The starting design is a 113-residue nanobody that lies across a largely helical surface of its target, a calponin-homology (CH) domain-containing protein from Hexacorallia, touching it with all three CDR loops and part of the framework.

Target sequence: MAFRPFHPSAADSKGKMASKWDKETARDICAWIQRATGESVPSDDPTSFAETLNDGQTLCKLANQIKPGAIKKINKMKMPFHKMENIGWFSDFLREYGVQAEYIFVTVDLYEKQNVPQVLIALKWLKIESEKKGVKL

Starting nanobody: DVQLQASGGGSVQAGGSLRLSCVASQNTSNFALLGWYRQVPGSQRERVALILGSIPYYAGSVEGRFTISRDNAKNSIYLQMNNLKPEDSAVYYCRAEVKLAYWGQGTQVTVSS

Structure prediction before any mutation:
């Protein structure tokens, strides 16, 4: 928060979301996700990025690659309740693993695409924190 | 920061009912996601019910028995739990999302057979 003095509301347009999309970070993070989980995630467009991650399954797999057993079960059903539960478990894992609160996202940032750049920021800092802890993926 | 205060837990016989309450320190009309979770020792917290906007969703294990609701005039969310079973015994936590997720302190529910 201290390093981002402007915080656009969740209702701010897709134009502001697209202007925040760091394609170079997204390519690095999507490559990292693929190495860890085997899942391909599009990197050039925040909407396609969010849609691919929308059910939270890939994110929960990533968490378990970083810390085995971190998420004890991953919902496989594609109903909204199950998707939001997976996302919430991953978001909680971020805080528990040591990602600072200002870099964490909440469920609606991903599930409703209210702040997809924040999801990318969270994954960047998760990668940084995992590397500090000696995790090699 | 949002503070959440959970209450309404207790002991009840199987088949009984309890109503959990969670009072927020701030206006609940701005919360995008509100929910109730439960946890038994050694297990991951599991989501029991949530409200996304005005739409409630339930875990399959509680659907038809539990009802989540909210009263913005009282800055509160509720979980009405009917037909309770021993497997519903847990610490129940409310959770709210604004910019961050916020948790209540938990309230114990014990269901005896």

Numbering runs sequentially along each chain, not by an antibody scheme. The nanobody's CDR2 covers target Phe81 and Met84, while framework Gln44 and Arg47 reach target Lys72, Glu85 and Trp89. CDR1 rests on target Thr107 and Val108, and CDR3 spans target Asp92, Ala101, Val106 and Thr107.

All structures and binding effects here are computed predictions, not measurements. Mutations are always in the nanobody, and each variant is built on and compared with the reference, the best design so far.

What does Tyr57Met + Lys99Arg do to the starting design? The predicted effect is positive, and this variant becomes the reference. In CDR2, Met57 covers the same target residues as the tyrosine, Pro80, Phe81 and Met84, a greasy patch that may suit a flexible, nonpolar chain. In CDR3, Arg99 grazes target Ala101 and Val106, where lysine grazed only Val106. Binder Leu52 loses target Tyr111. These small shifts do not clearly explain the gain.

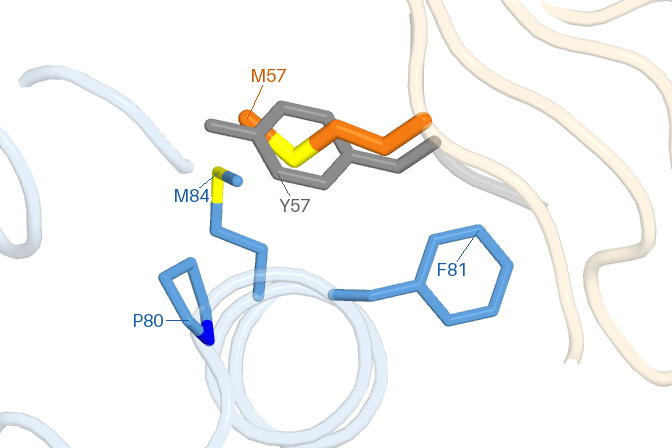
Tyr57Met beside target Pro80, Phe81 and Met84, with the old side chain gray, the new one orange and target residues blue. Each close-up shows one of several predicted models, with close polar atoms joined by dashes; the description keeps to bonds found in a majority of the models.

How does Thr28Val + Leu52Arg + Val98Leu fare? Its predicted effect is strongly positive, so all three mutations are carried forward. Leu52 lay against target Met84 and Glu112; Arg52 keeps the first contact and forms a salt bridge with the second. Position 28 has no steady contact either way, and position 98 still only brushes target Val106. Binder Leu33 also gains target Val108, and the Gly42 backbone bonds to target Lys72. The charge pair is a plausible cause, though it is not isolated.

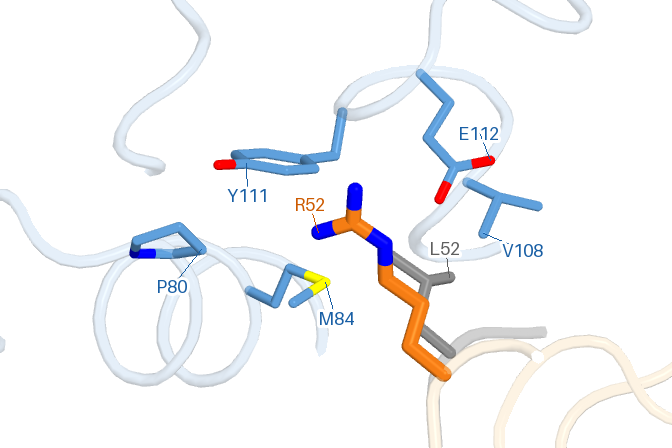
Leu52Arg with target Met84, Val108, Tyr111 and Glu112.

What happens with Ala32Val + Leu33Val + Leu100Phe? The predicted effect is strongly negative. In the reference, Ala32 and Leu33 cover target Val108, Leu33 also meets target Thr107, and Leu100 rests on target Ala101 and Ile104. The variant cannot be placed reliably on the target. All three replacements are nonpolar, so shape may matter more here than greasiness.

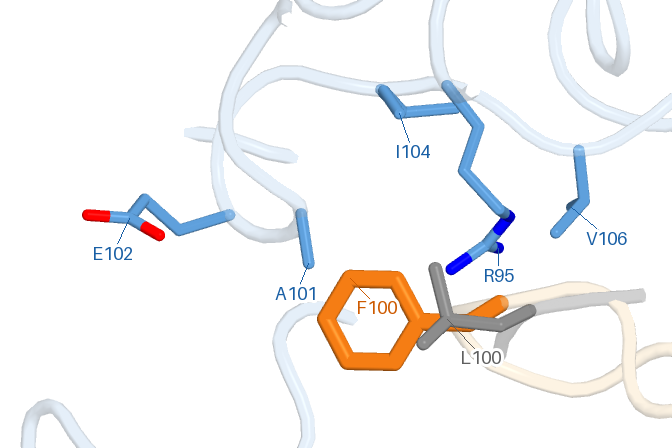
Leu100Phe with target Ala101, Ile104 and Val106.

Where does Leu33Asp + Arg52Leu lead? It has a large negative predicted effect. Asp33 gives up leucine's packing on target Thr107 and Val108, only skimming target Met84 and Thr107. Leu52 keeps target Met84 but cannot pair with Glu112. A charge in a nonpolar contact and a lost salt bridge could both contribute.

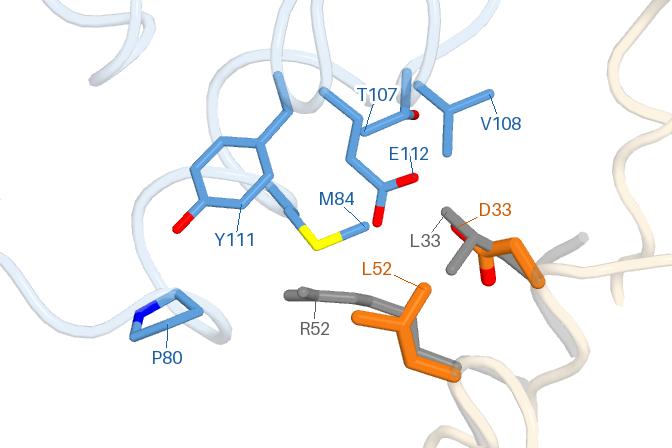
Leu33Asp + Arg52Leu with target Met84, Thr107, Val108 and Glu112.

What comes of Ala32Thr + Ala59Leu? The predicted effect is positive, making this the new reference. Leu59 sits on target Phe81 as alanine did, but offers the ring more nonpolar surface, which may account for the gain. Thr32 touches target Val108 more lightly than alanine did. Binder Leu33 also leaves that valine, while Arg52 shifts onto it from target Met84.

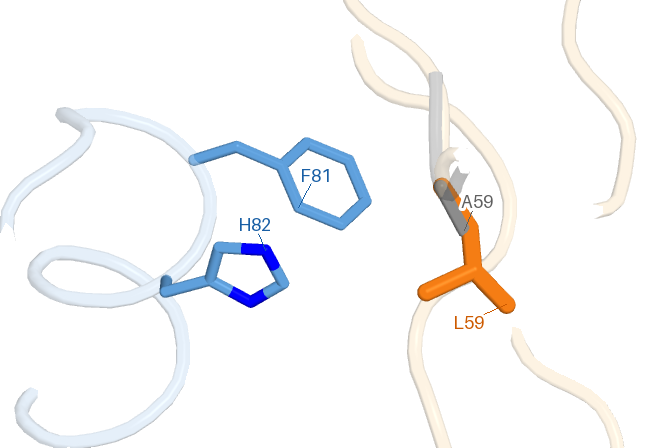
Ala59Leu beside target Phe81 and His82.

How does Arg52Leu + Leu59Ala + Arg99Lys compare? Here the predicted effect is negative. In the current reference, Arg99 hydrogen-bonds to the backbone of target Ala101, Glu102 and Ile104; lysine, with a single amino group in place of the broad guanidinium, merely brushes target Val106. Leu52 contacts target Met84 and Glu112 without the salt bridge, and Ala59 puts less surface on target Phe81. Any of these could contribute.

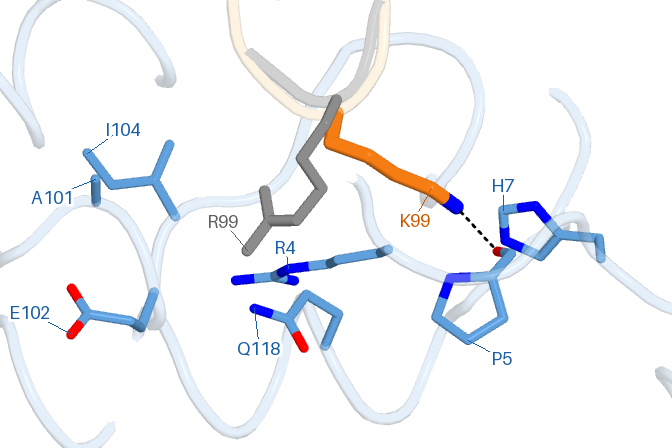
Arg99Lys with target Ala101, Glu102 and Ile104.

What follows from Leu33His + Arg95His? A strongly negative effect is predicted, and no dependable binding arrangement emerges. The reference packs Leu33 on target Thr107 and pairs binder Arg95 with target Asp92. Histidine is more polar than leucine, and shorter than arginine and mostly uncharged, so it may suit neither role.

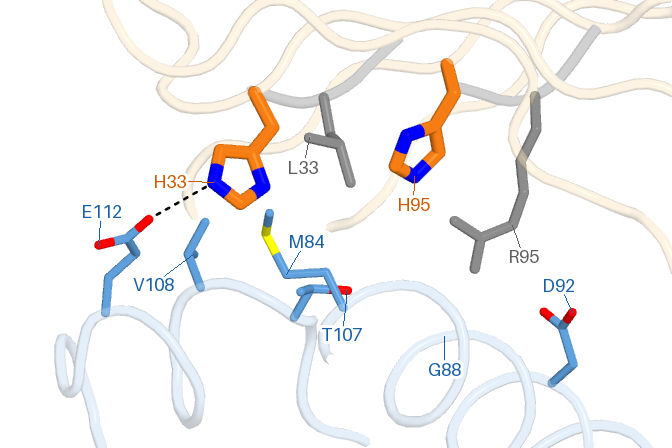
Leu33His + Arg95His with target Asp92, Thr107 and Val108.

What does Leu100Thr + Ala101Leu change? The predicted effect is about neutral, and the reference stays. Thr100 keeps target Ala101 but loses Ile104. Binder Ala101 made a backbone hydrogen bond to target Arg95; Leu101 instead lies against target Ser91 and Ile104. Arg99 loses its bonds to the target backbone, while binder Arg95 gains a hydrogen bond to target Ser91 and binder Trp103 one to target Asp92. The gains and losses appear to cancel.

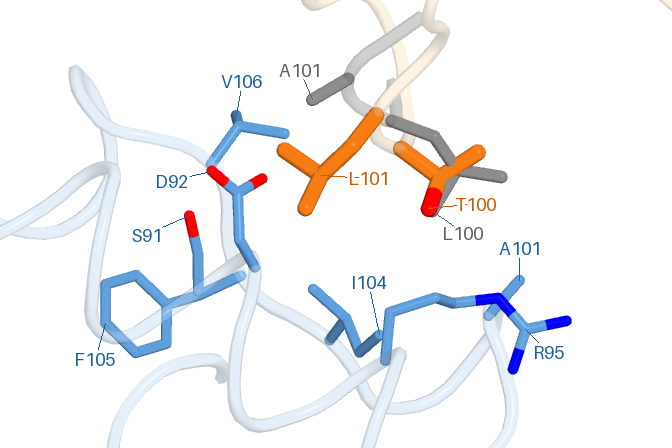
Leu100Thr + Ala101Leu with target Ser91, Arg95, Ala101 and Ile104.

What is the result of Leu50Val + Glu97Val? The effect is predicted to be strongly negative, with the nanobody's placement uncertain. Leu50 normally contacts target Phe81, which a shorter chain may not reach. Glu97 lies along target Val106 and Thr107 and hydrogen-bonds to both the backbone and side chain of the threonine, bonds that valine's side chain cannot make.

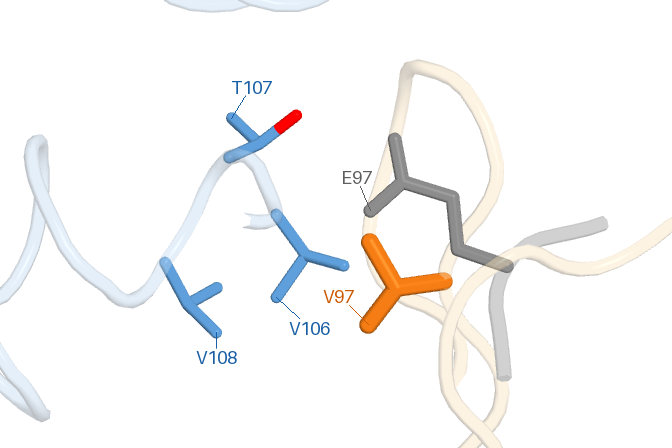
Glu97Val with target Val106, Thr107 and Val108.

How does Tyr58Val + Leu59Met + Arg99Tyr turn out? Its predicted effect is large and negative. Position 58 only grazes target Phe81 before and after, and Met59 takes over leucine's packing on that ring. Tyr99 exchanges arginine's backbone bonds for glancing contact with target Arg4 and Val106, the most evident loss. Binder Met57 also leaves target Met84.

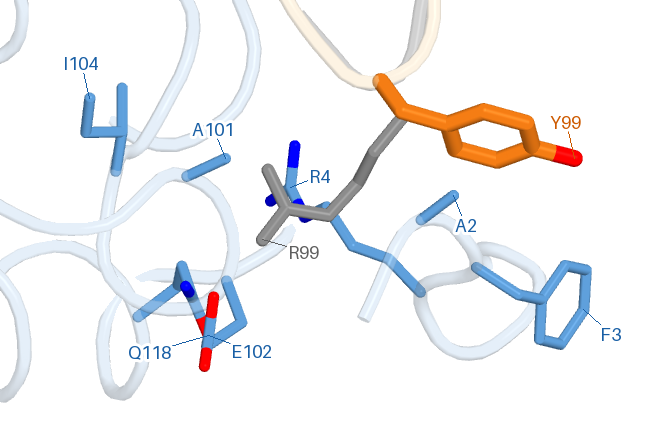
Arg99Tyr with target Arg4, Ala101, Glu102 and Ile104.

What about Arg52Leu + Arg95Ser? This pair has a strongly negative predicted effect. Leu52 touches target Met84 and Glu112 without a charge pair, and Ser95, too short for target Asp92, makes no lasting contact. Binder Arg47 and Leu100 also lose packing on target Glu85 and Ile104, respectively. Removing both salt bridges probably drives the decline.

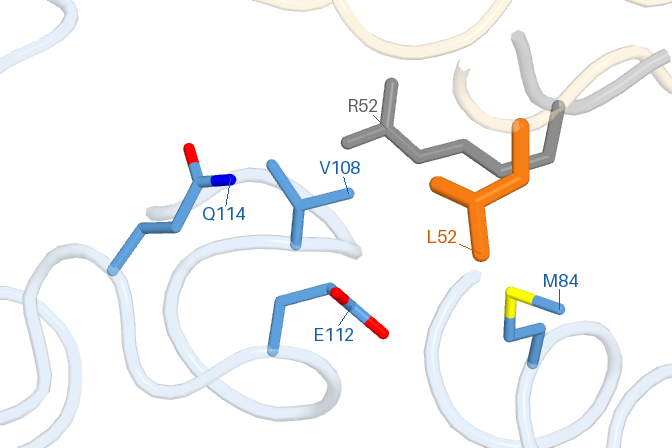
Arg52Leu with target Met84, Val108 and Glu112.

What happens when Leu59Phe + Arg99Tyr is introduced? The predicted effect is sharply negative, and the complex cannot be modelled with confidence. Phenylalanine adds rigid bulk where leucine met target Phe81, and tyrosine cannot reproduce arginine's bonds to the backbone of target Ala101, Glu102 and Ile104. Both Tyr99 variants fare poorly, casting suspicion on that mutation without isolating it.

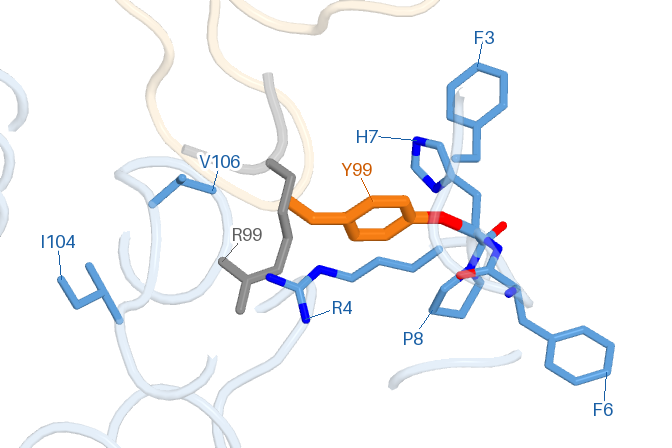
Arg99Tyr with target Arg4, Phe6, Ile104 and Val106.

How does the nanobody respond to Glu97Pro + Leu98Tyr? The prediction is a large negative effect, with no trustworthy placement. Proline removes the carboxylate that bonded to target Thr107 and restricts the CDR3 backbone. Leu98 only skimmed target Val106, so position 97 seems the likelier cause, although tyrosine's bulk may contribute.

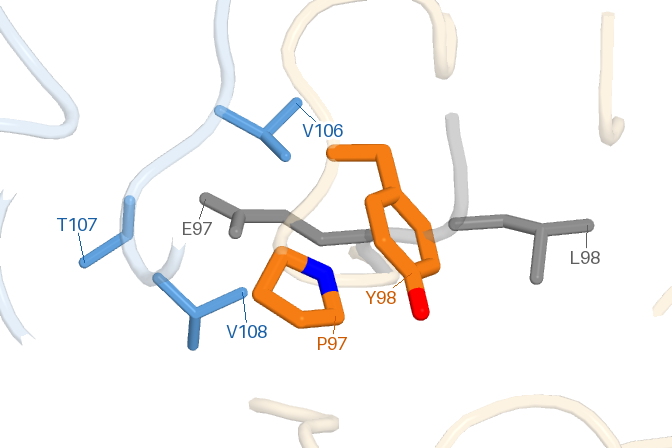
Glu97Pro + Leu98Tyr laid onto the reference's pose, with target Val106, Thr107 and Val108.

What does Leu59Ala + Arg99Lys do with Arg52 left in place? The predicted effect is strongly negative. Ala59 keeps a smaller footprint on target Phe81, and Lys99 again trades the backbone bonds for a light touch on target Val106. At least one of Leu59 and Arg99 therefore appears important. The decline was milder when Arg52Leu accompanied this pair, which the contacts do not explain.

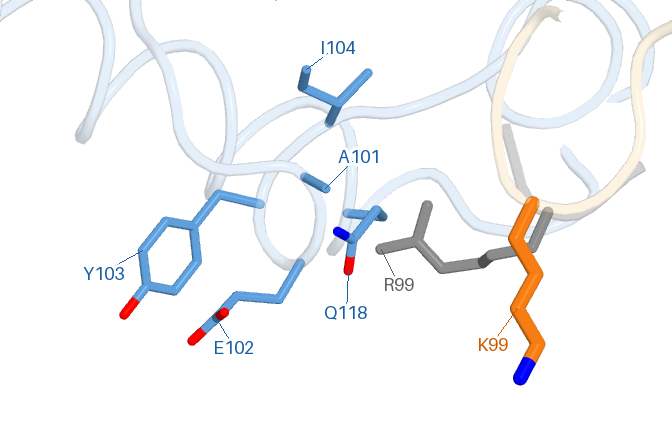
Arg99Lys with target Ala101, Glu102, Tyr103 and Ile104.

What does Leu50Asp + Arg52Tyr bring? Its predicted effect is heavily negative. Asp50 abandons leucine's contact with target Phe81, as might be expected of a charge beside a nonpolar ring. Tyr52 keeps target Val108 and replaces the salt bridge to Glu112 with a hydrogen bond. Binder Leu33 moves from target Thr107 to Met84, which Met57 leaves, suggesting a wider disturbance.

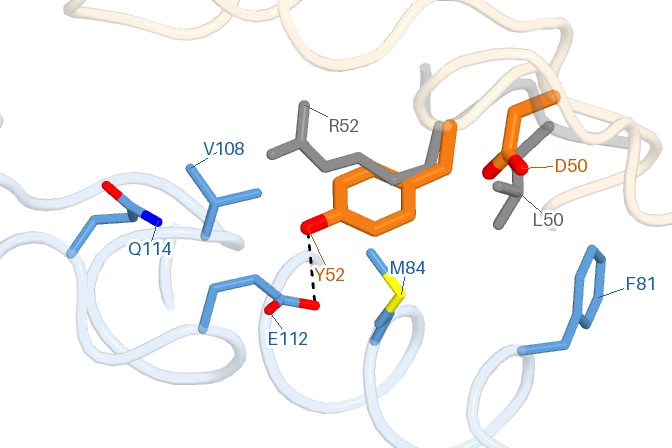
Leu50Asp + Arg52Tyr with target Phe81, Met84, Val108 and Glu112.

What is the outcome of Leu33Trp + Leu100Phe? A large negative effect is predicted, and the nanobody finds no reliable position. Aromatic rings replace the leucines that met target Thr107 and the target Ala101–Ile104 patch. Crowding is possible, but without a dependable structure it remains a guess.

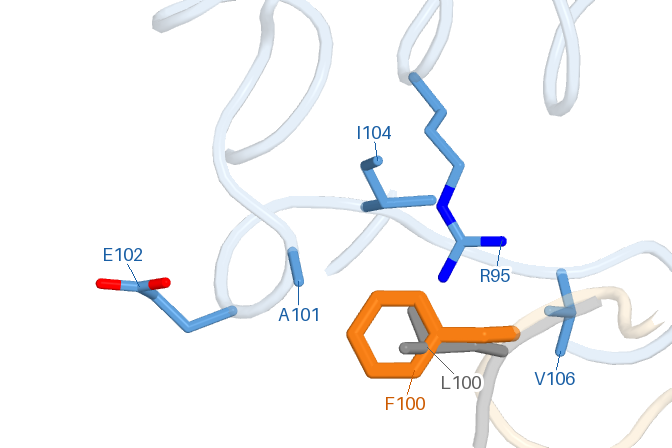
Leu100Phe laid onto the reference's pose, with target Ala101, Ile104 and Val106.

How does Arg95Lys + Leu98His perform? The predicted effect is negative. Lys95 preserves the salt bridge to target Asp92, and His98 brushes target Val106 as leucine did. The losses lie elsewhere: binder Arg52 leaves target Val108, Arg99 drops its bond to target Ala101, and Leu100 leaves target Ile104, although Leu33 regains Val108. Keeping the charge may explain why this variant suffers less than those with His95 or Ser95.

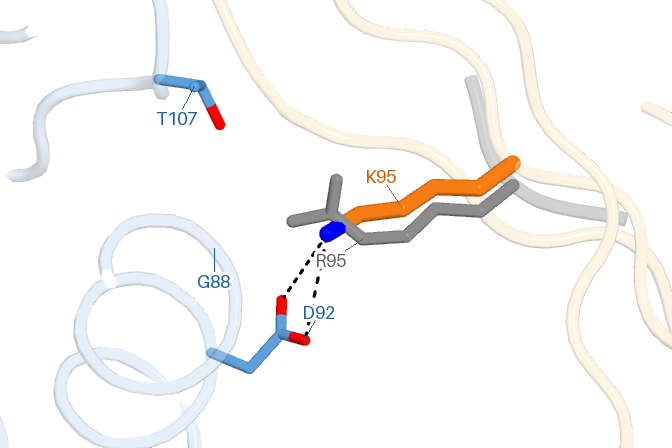
Arg95Lys with target Gly88, Asp92 and Thr107.

The best design overall carries Thr28Val + Ala32Thr + Leu52Arg + Tyr57Met + Ala59Leu + Val98Leu + Lys99Arg. Its interface is confidently modelled, and its predicted effect relative to the start is strongly positive.

Final nanobody: DVQLQASGGGSVQAGGSLRLSCVASQNVSNFTLLGWYRQVPGSQRERVALIRGSIPMYLGSVEGRFTISRDNAKNSIYLQMNNLKPEDSAVYYCRAELRLAYWGQGTQVTVSS

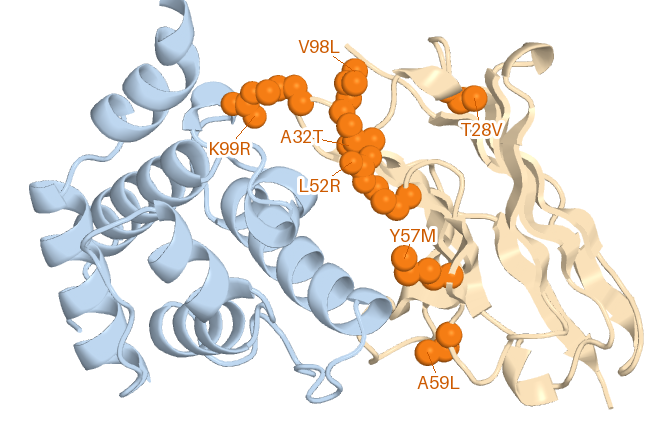
The whole final complex, with the target pale blue, the nanobody pale orange and the side chains that differ from the start as orange spheres.

For this target, the predictions favor medium-sized nonpolar side chains around target Phe81 and Met84, supplied by binder Leu50, Met57 and Leu59, along with Leu33 against target Thr107. They favor a positive charge at binder position 95, facing target Asp92, and Glu97 to hydrogen-bond with target Thr107. Binder Arg52 pairs with target Glu112, though its benefit appears to depend on context. Arg99 suits the backbone of target Ala101, Glu102 and Ile104, while binder positions 100 and 101 tolerate some rearrangement. Framework Gly42, Gln44, Arg45 and Arg47 add contacts around target Lys72, Glu85 and Trp89, but were never varied.

The predictions disfavor variants with aspartate at binder positions 33 or 50, rings at 33 or 100, no charge at 95, valine or proline at 97, or lysine or tyrosine at 99. Since every variant combines mutations, these preferences are inferred from patterns rather than established for single residues.